The target is a polymerase nucleotidyl transferase domain-containing protein from Spirosoma. Its site is a largely helical surface that mixes nonpolar and polar side chains, bordered by loops and a strand.

Target sequence: MPSIEFDVHGNLQPYTVITLTIEEFKQAFVTAFPDSERRSLLFDTFLMHVTNFRITANEEFFVWVDGSFITRKTNPSDIDFVIFLDADCYTRHEEQAAFFRQQRFLPNKLIDGYFVQVYPEDHRQRNWYESDRLRWLQDFGISLAGRKKGIVQLNF

Starting minibinder, 76 residues: MAKKKKSSKKGKKLSKTQKEILKNLSKYFKDPKKLRKLLIEFREENPDENLEDAKTAQEKYDIGNKIATYLMKFFF

Structure prediction before any mutation:
């Protein structure tokens, strides 16, 4: 398991994209918070939702996780994440991806997920992906107070 | 009322869709033999919950949730 910790402001360190397995993620952000009333529910909901998409889209992708869930906060309200999915796969499953995003309108919203289309390096639209990736890296890597924080990556 | 997929004479065999799930998910779930067994058990226990019969995004989401929940009990 990579060495991770929280800084004095409760933000994740190191200040980079940190790749974890699902088990490492659960241990660091659910098991490590025995007093949390919400983290197990959030984790189960998130994992079920993303695994569902993995099954029905039938293609690998990776996810960046951010927000209060990956801070020292005992009871975050939701999990913020972005699914990075091959653009051809996204197009083939566009209706389903749109449906997955609509789950943010459910009462007591627990997950807040977005999609980024990934284009191959030699694709003419590659620059759109690189711009989107940099935008999300900034949005997830800097807190509202302007402080740096780490980002978790999960592979599916 | 009922989906057309009712007759299951080969409960021990994966459907075409389940074979694709097995092939692609074996990396994620790390035990293709166990995954195959669980997919067969899921279909036997849930004969009306087949992805190949889903016609809407809602149906696909609901069936996908049930499959995901079932598999997660045994892998995570």
């Amino acid at each position: 398991m990579p060495s991770i910790e929280f800084d004095v402001h409760g933000n994740l360190q190191p200040y980079t994209v940190i790749t974890l397995t699902i088990e490492e993620f659960k241990q660091a952000f659910v098991t490590a918070f025995p007093d949390s009333e919400r983290r197990s529910l959030l984790f189960d909901t998130f994992l079920m939702h993303v695994t569902n998409f993995r099954i029905t889209a039938n293609e690998e992708f990776f996810v960046w996780v951010d927000g209060s869930f990956i801070t020292r906060k005992t009871n975050p309200s939701d999990i913020d994440f972005v699914i990075f999915l091959d653009a051809d796969c996204y197009t083939r499953h566009e209706e389903q991806a749109a449906f997955f995003r609509q789950q943010r309108f459910l009462p007591n919203k627990l997950i807040d997920g977005y999609f980024v289309q990934v284009y191959p390096e030699d694709h003419r639209q590659r620059n759109w992906y690189e711009s989107d990736r940099l935008r999300w890296l900034q949005d997830f890597g800097i807190s509202l107070a302007g402080r740096k924080k780490g980002i978790v990556q999960l592979n599916f | 009322m009922a989906k057309k997929k009712k007759s299951s004479k080969k409960g021990k065999k994966l459907s075409k869709t389940q074979k694709e799930i097995l092939k692609n998910l074996s990396k994620y779930f790390k035990d293709p033999k166990k995954l195959r067994k669980l997919l067969i058990e899921f279909r036997e226990e849930n004969p009306d919950e087949n992805l190949e019969d889903a016609k809407t995004a809602q149906e696909k989401y609901d069936i996908g949730n049930k499959i995901a929940t079932y598999l997660m009990k045994f892998f995570f």

The binder's second and fourth helices lie against the target helix bearing Leu47, Met48, Asn52, Arg54 and Ile55. All structures and binding outcomes here are computed predictions, and none has been measured. Each design mutates the template, meaning the best binder so far.

## Design 1

Lys27Tyr replaces a second-helix lysine that forms a salt bridge with target Glu60. The design is predicted to bind far more weakly. Tyrosine finds no lasting partner, suggesting that the charge pair matters.

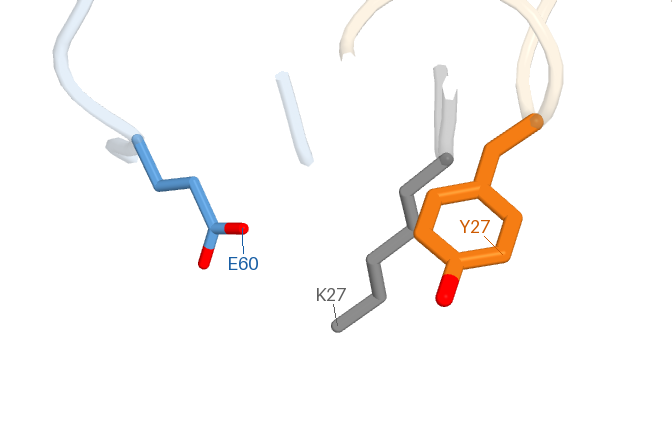
Lys27Tyr beside target Glu60, with the old side chain gray, the new one orange and target residues blue. Dashes in these pictures mark polar contacts in a single prediction; the text goes by what most predictions agree on, which may be fewer bonds.

## Design 2

Tyr28Asp removes a second-helix ring from target Phe156. In the fourth helix, Ala57Gly removes a methyl from target Phe99, and Gly64Tyr replaces a glycine grazing target Asn52 and Thr56. Predicted binding is much weaker. Asp28 pairs with target Arg54, Gly57 hardly makes contact, and Tyr64 meets target Asn52, Ile55 and Thr56. Crowding at 64 is one possible cause.

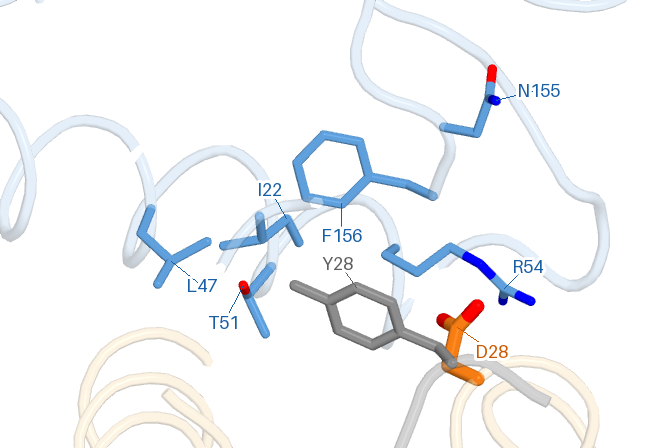
Tyr28Asp with target Arg54, Phe156 and their neighbors.

## Design 3

Gly64Val changes only the glycine near target Asn52 and Thr56. This binder is predicted to bind far more weakly. Valine contacts target Asn52 and Ile55, but binder Ile67 leaves Ile55 and binder Tyr61 leaves target Gln103, as though the branched side chain wedges the helices apart.

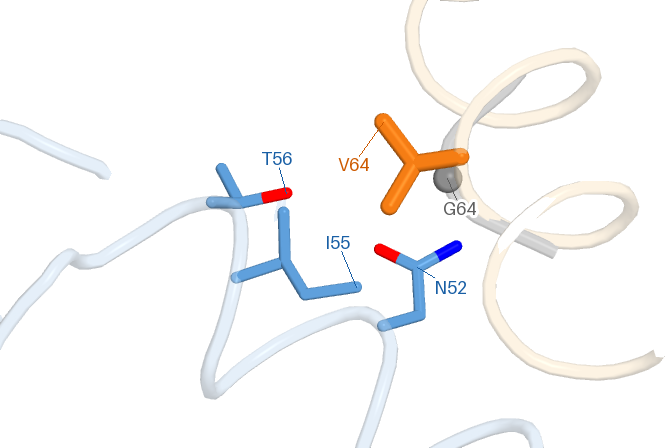
Gly64Val with target Asn52, Ile55 and Thr56.

## Design 4

Tyr28Ile and the loop mutation Leu51Asn alter contacts with target Phe156 and Thr56, respectively. Tyr61Gln replaces a fourth-helix ring that hydrogen-bonds to target His49 and lies against Phe99, Phe100 and Gln103. Much weaker binding is predicted. Ile28 touches target Arg54 and Phe156, Asn51 disengages, and Gln61 keeps only target Phe99 and a backbone bond to Asn52. Lost nonpolar packing probably contributes.

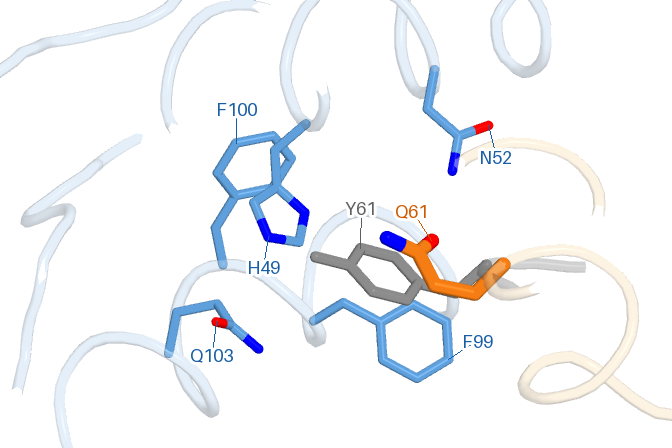
Tyr61Gln with target His49, Asn52, Phe99, Phe100 and Gln103.

## Design 5

Tyr28Thr shrinks the residue resting on target Phe156. The design is predicted to bind more tightly and becomes the template. Threonine only brushes target Ile22, Asn155 and Phe156, so the contacts do not explain the gain.

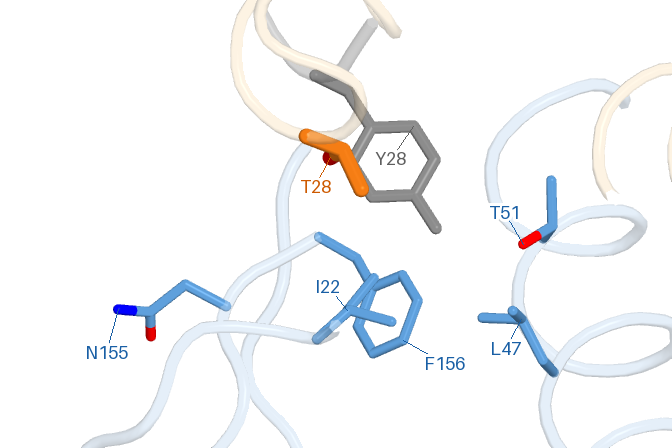
Tyr28Thr with target Ile22, Leu47, Thr51, Asn155 and Phe156.

## Design 6

Asn65Met and Met72Leu alter the fourth helix, where Asn65 touches target Met48 and hydrogen-bonds to Asn52, and Met72 meets target Asp44, Leu47 and Met48. Predicted binding tightens, and both mutations enter the template. Met65 spans target Met48, His49 and Asn52, Leu72 retains target Leu47 and Met48, and binder Thr69 also reaches Met48. Better nonpolar coverage is a likely reason, though neither mutation is tested alone.

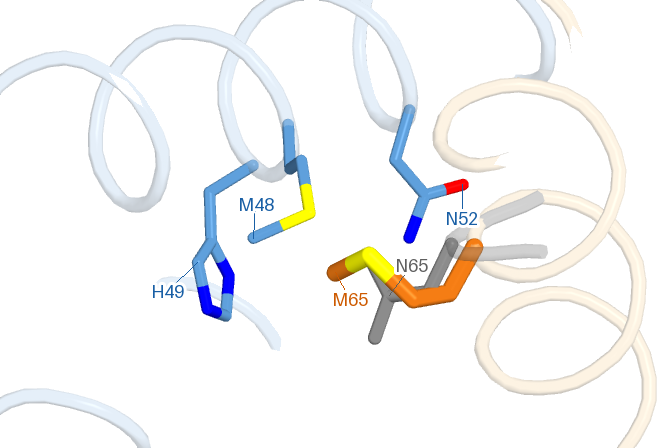
Asn65Met with target Met48, His49 and Asn52.

## Design 7

Glu20Gln changes a hydrogen-bond partner of target Asn58, Leu25Ser a leucine against target Arg54 and Ile55, and Gly64Leu the glycine facing the central target helix. The combination is predicted to bind far more weakly. All three new residues make only glancing contact, and binder Ile67 loses target Ile55. Bulk at 64 and lost packing at 25 may both contribute.

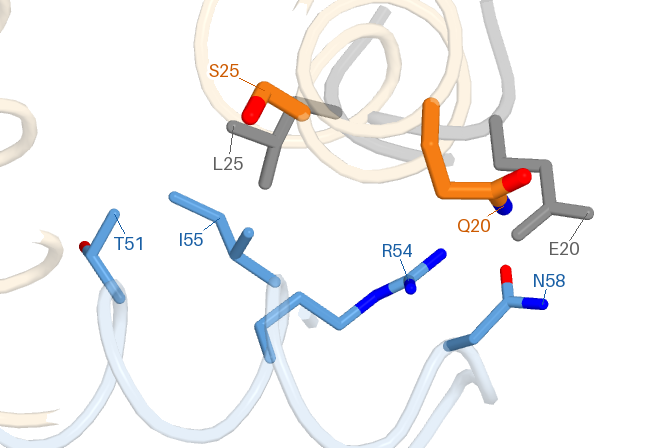
Leu25Ser and Glu20Gln with target Thr51, Arg54, Ile55 and Asn58.

## Design 8

Leu71Tyr enlarges a residue skimming target Ile55, while Phe76Trp enlarges the terminal ring against target Ile22, Glu23 and Leu47. The prediction is weaker binding. Tyr71 reaches target Thr51, but Trp76 keeps only Leu47 and loses a backbone bond to target Lys26. The indole may fit this patch poorly.

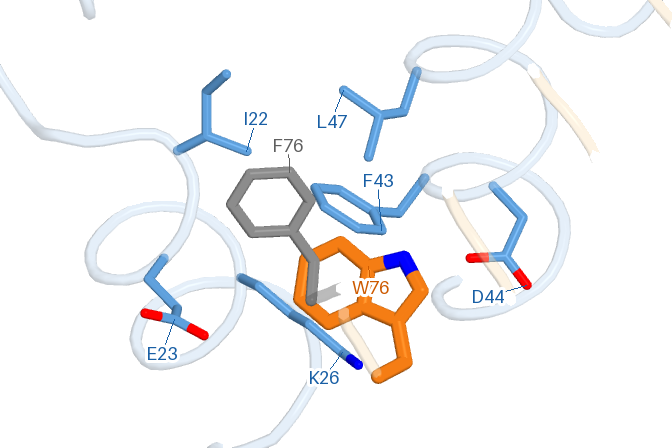
Phe76Trp with target Ile22, Glu23, Lys26, Leu47 and their neighbors.

## Design 9

Ile21Val shortens a side chain on target Ile55, Ala68Phe enlarges one on target Thr51 and Asn52, and Phe76Met replaces the ring beside target Ile22 and Leu47. Predicted binding weakens greatly. Val21 keeps its contact, Phe68 adds target Met48 and Ile55, and Met76 meets target Lys26, Phe43 and Leu47. Binder residues 57 and 65 lose backbone bonds to the target, perhaps because Phe68 displaces their helix.

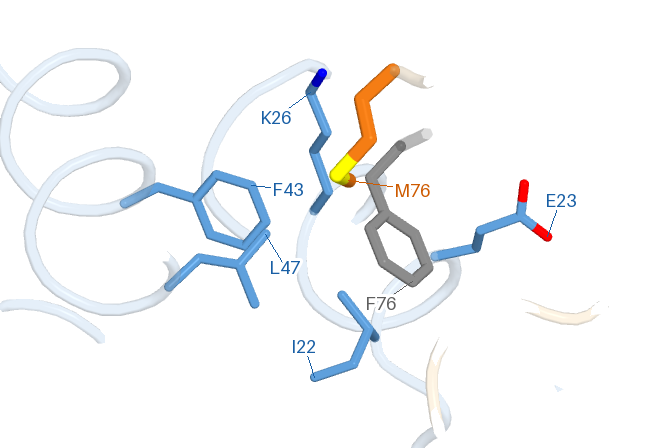
Phe76Met with target Ile22, Glu23, Lys26, Phe43 and Leu47.

## Design 10

Gly64Glu puts a carboxylate where glycine lightly touches target Asn52, Ile55 and Thr56. The design is predicted to bind much more weakly. No reliable bound arrangement emerges, plausibly because burying a charge in this narrow space is costly.

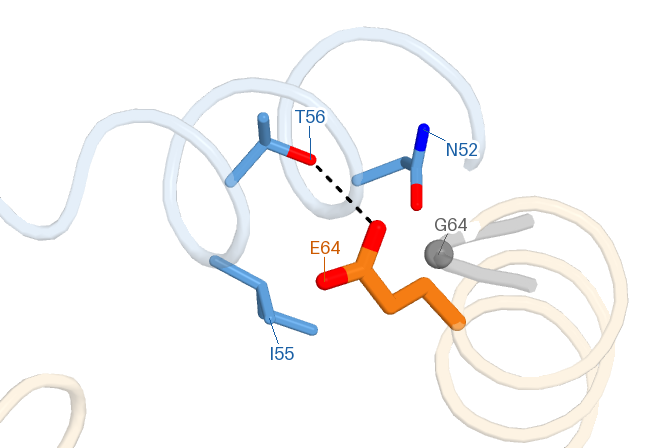
Gly64Glu with target Asn52, Ile55 and Thr56.

## Design 11

Gly64Tyr and Met65Leu change neighbors facing target Asn52, and Phe76Asp replaces the ring on target Ile22, Glu23 and Leu47. Far weaker binding is predicted. The binder's placement is uncertain, so crowding at 64 and charge on a partly nonpolar patch remain conjectures.

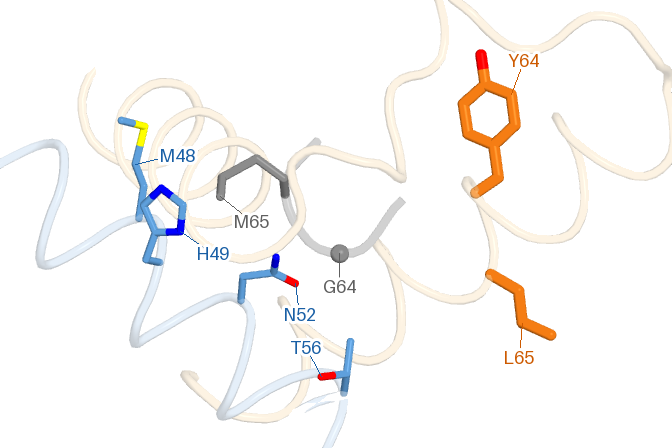
Gly64Tyr and Met65Leu, overlaid on the template's pose, with target Met48, His49, Asn52 and Thr56.

## Design 12

Glu20Gly removes a second-helix side chain that hydrogen-bonds to target Asn58. Predicted binding is about the same, and the template stays. Glycine scarcely reaches Asn58, while binder Asn24 settles against it. The lost bond appears dispensable.

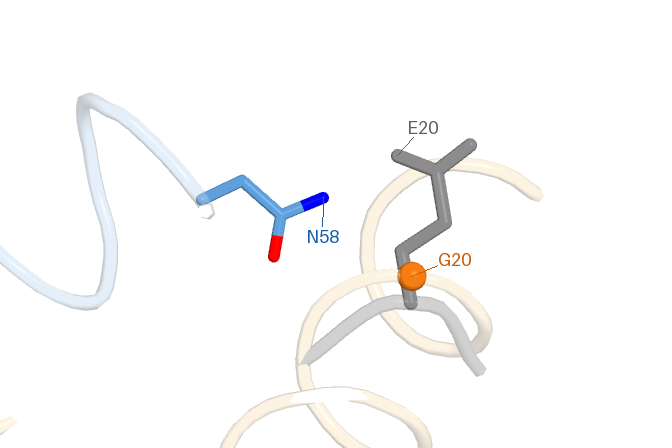
Glu20Gly with target Asn58.

## Design 13

Leu25Lys puts a charge in place of the leucine on target Arg54 and Ile55. This design is predicted to bind more weakly. Lysine trades that packing for a backbone bond to Arg54, and binder Lys27 loses its salt bridge to target Glu60. Either loss could explain the decline.

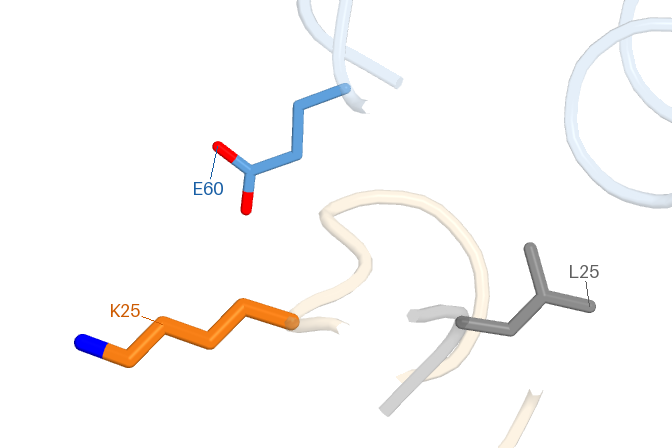
Leu25Lys with target Glu60, the old binder overlaid on the new pose.

## Design 14

Asn24Ala replaces a residue hydrogen-bonded to target Arg54 and Asn58, while Ala57Ser and Gln58Lys change residues against target Glu95 and Phe99, respectively. Predicted binding is essentially unchanged, and none is kept. Ala24 makes little contact, Ser57 hydrogen-bonds to Glu95, and Lys58 stays on Phe99. These positions may be tolerant, or the effects may cancel.

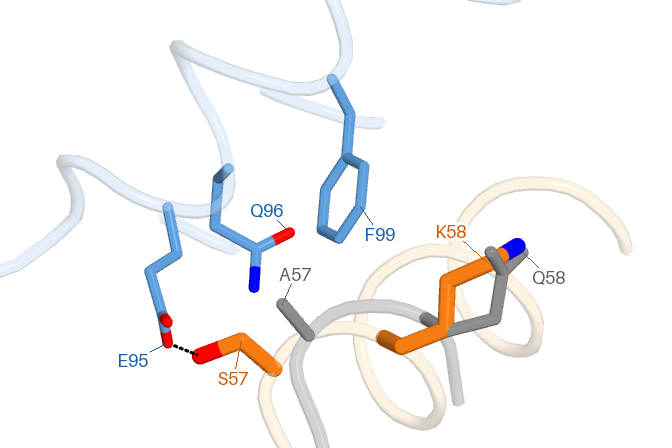
Ala57Ser and Gln58Lys with target Glu95, Gln96 and Phe99.

## Design 15

Leu25Tyr and Gly64Gln enlarge the leucine on target Arg54 and Ile55 and the glycine that also borders Ile55. The pair is predicted to bind far more weakly. No trustworthy complex results, possibly because the space around Ile55 is overfilled.

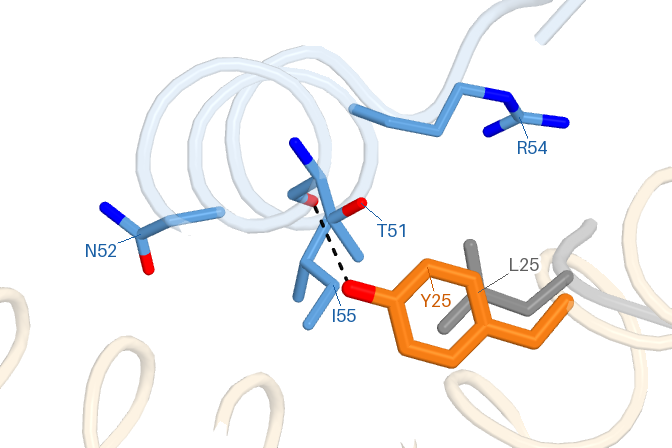
Leu25Tyr with target Thr51, Asn52, Arg54 and Ile55.

## Design 16

Gly64Thr replaces the glycine beside target Asn52, Ile55 and Thr56. Predicted binding holds roughly level, leaving the template in place. Threonine hydrogen-bonds to Asn52 and rests on Ile55. Its hydroxyl may repay a steric cost that similarly sized valine cannot, although valine was tried on an earlier template.

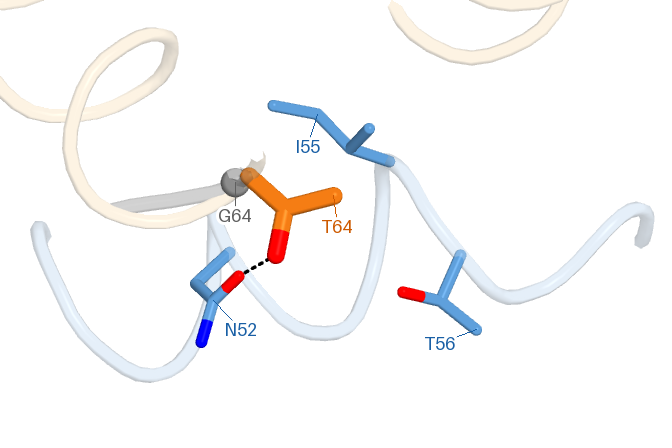
Gly64Thr with target Asn52, Ile55 and Thr56.

## Design 17

Asp53Glu changes a loop residue with no lasting target contact, Gln58Leu a residue on target Phe99, and Leu72Val one on target Leu47 and Met48. Predicted binding is much weaker. Valine may be too short and suits helices less well, but without a dependable pose the cause is unresolved.

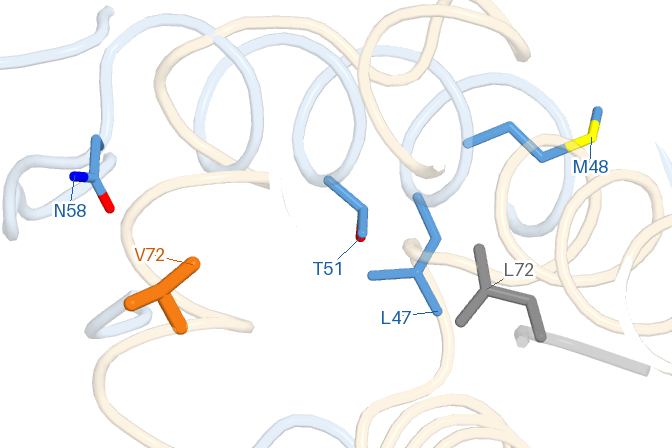
Leu72Val, overlaid on the template's pose, with target Leu47, Met48, Thr51 and Asn58.

## Design 18

Asn24Ala replaces the partner of target Arg54 and Asn58, Leu25Thr the leucine on target Arg54 and Ile55, and Gly64Ala the glycine near target Asn52 and Ile55. The design is predicted to bind more tightly and becomes the template. Ala24 lies against Arg54, Thr25 against Ile55, and Ala64 against Asn52 and Ile55. Binder Lys27, Thr28 and Tyr61 gain packing on target Phe156, Leu47 and Asn52, respectively. Small side chains may let both helices seat closely, though no mutation can be credited alone.

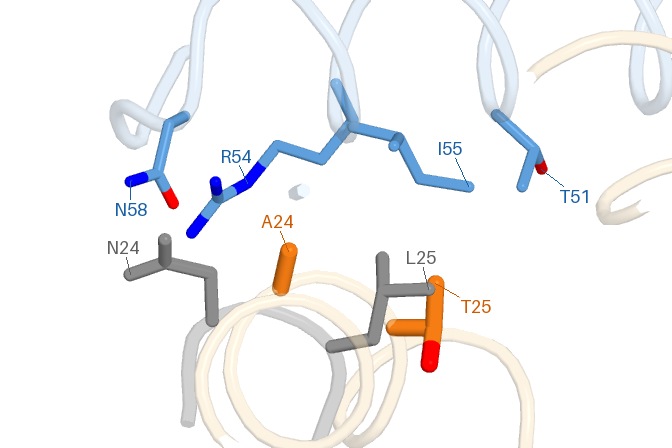
Asn24Ala and Leu25Thr with target Thr51, Arg54, Ile55 and Asn58.

## What the target favors

Design 18 is the best overall and is predicted to bind far more tightly than the start, with a confidently modelled interface. It carries Asn24Ala, Leu25Thr, Tyr28Thr, Gly64Ala, Asn65Met and Met72Leu.

Final sequence: MAKKKKSSKKGKKLSKTQKEILKATSKTFKDPKKLRKLLIEFREENPDENLEDAKTAQEKYDIAMKIATYLLKFFF

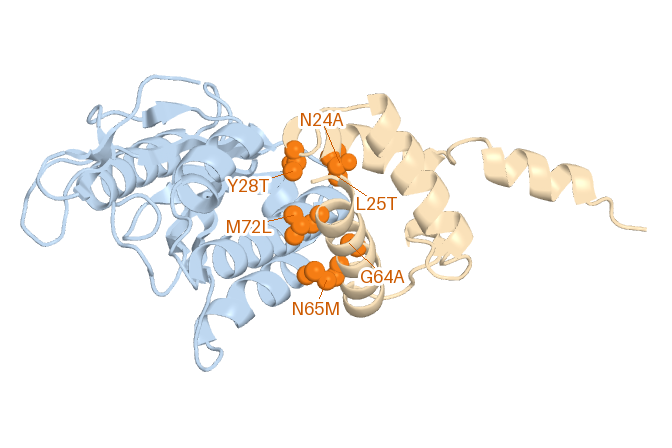
The final complex, with the target pale blue, the binder pale orange and side chains that differ from the start as orange spheres.

The predictions favor close, largely nonpolar coverage of the target's central helix. Binder Met65, Ala68, Thr69 and Leu72 surround target Met48, while binder Ile21, Thr25, Ala64 and Ile67 cover target Ile55. At the flanks, they favor an aromatic residue at 61 against target Phe99, a positive charge at 27 for target Glu60, and threonine over tyrosine at 28. Position 64 suits glycine or alanine and tolerates hydrogen-bonding threonine. Hydrogen bonds to target Asn58 appear optional.

The predictions disfavor valine or glutamate at 64, lysine at 25 and tyrosine at 27. Designs with other large residues at 64, phenylalanine at 68, valine at 72 or a replacement for Phe76 also fare poorly, although those mutations always come with others, and Phe76 is not among the final design's main contacts.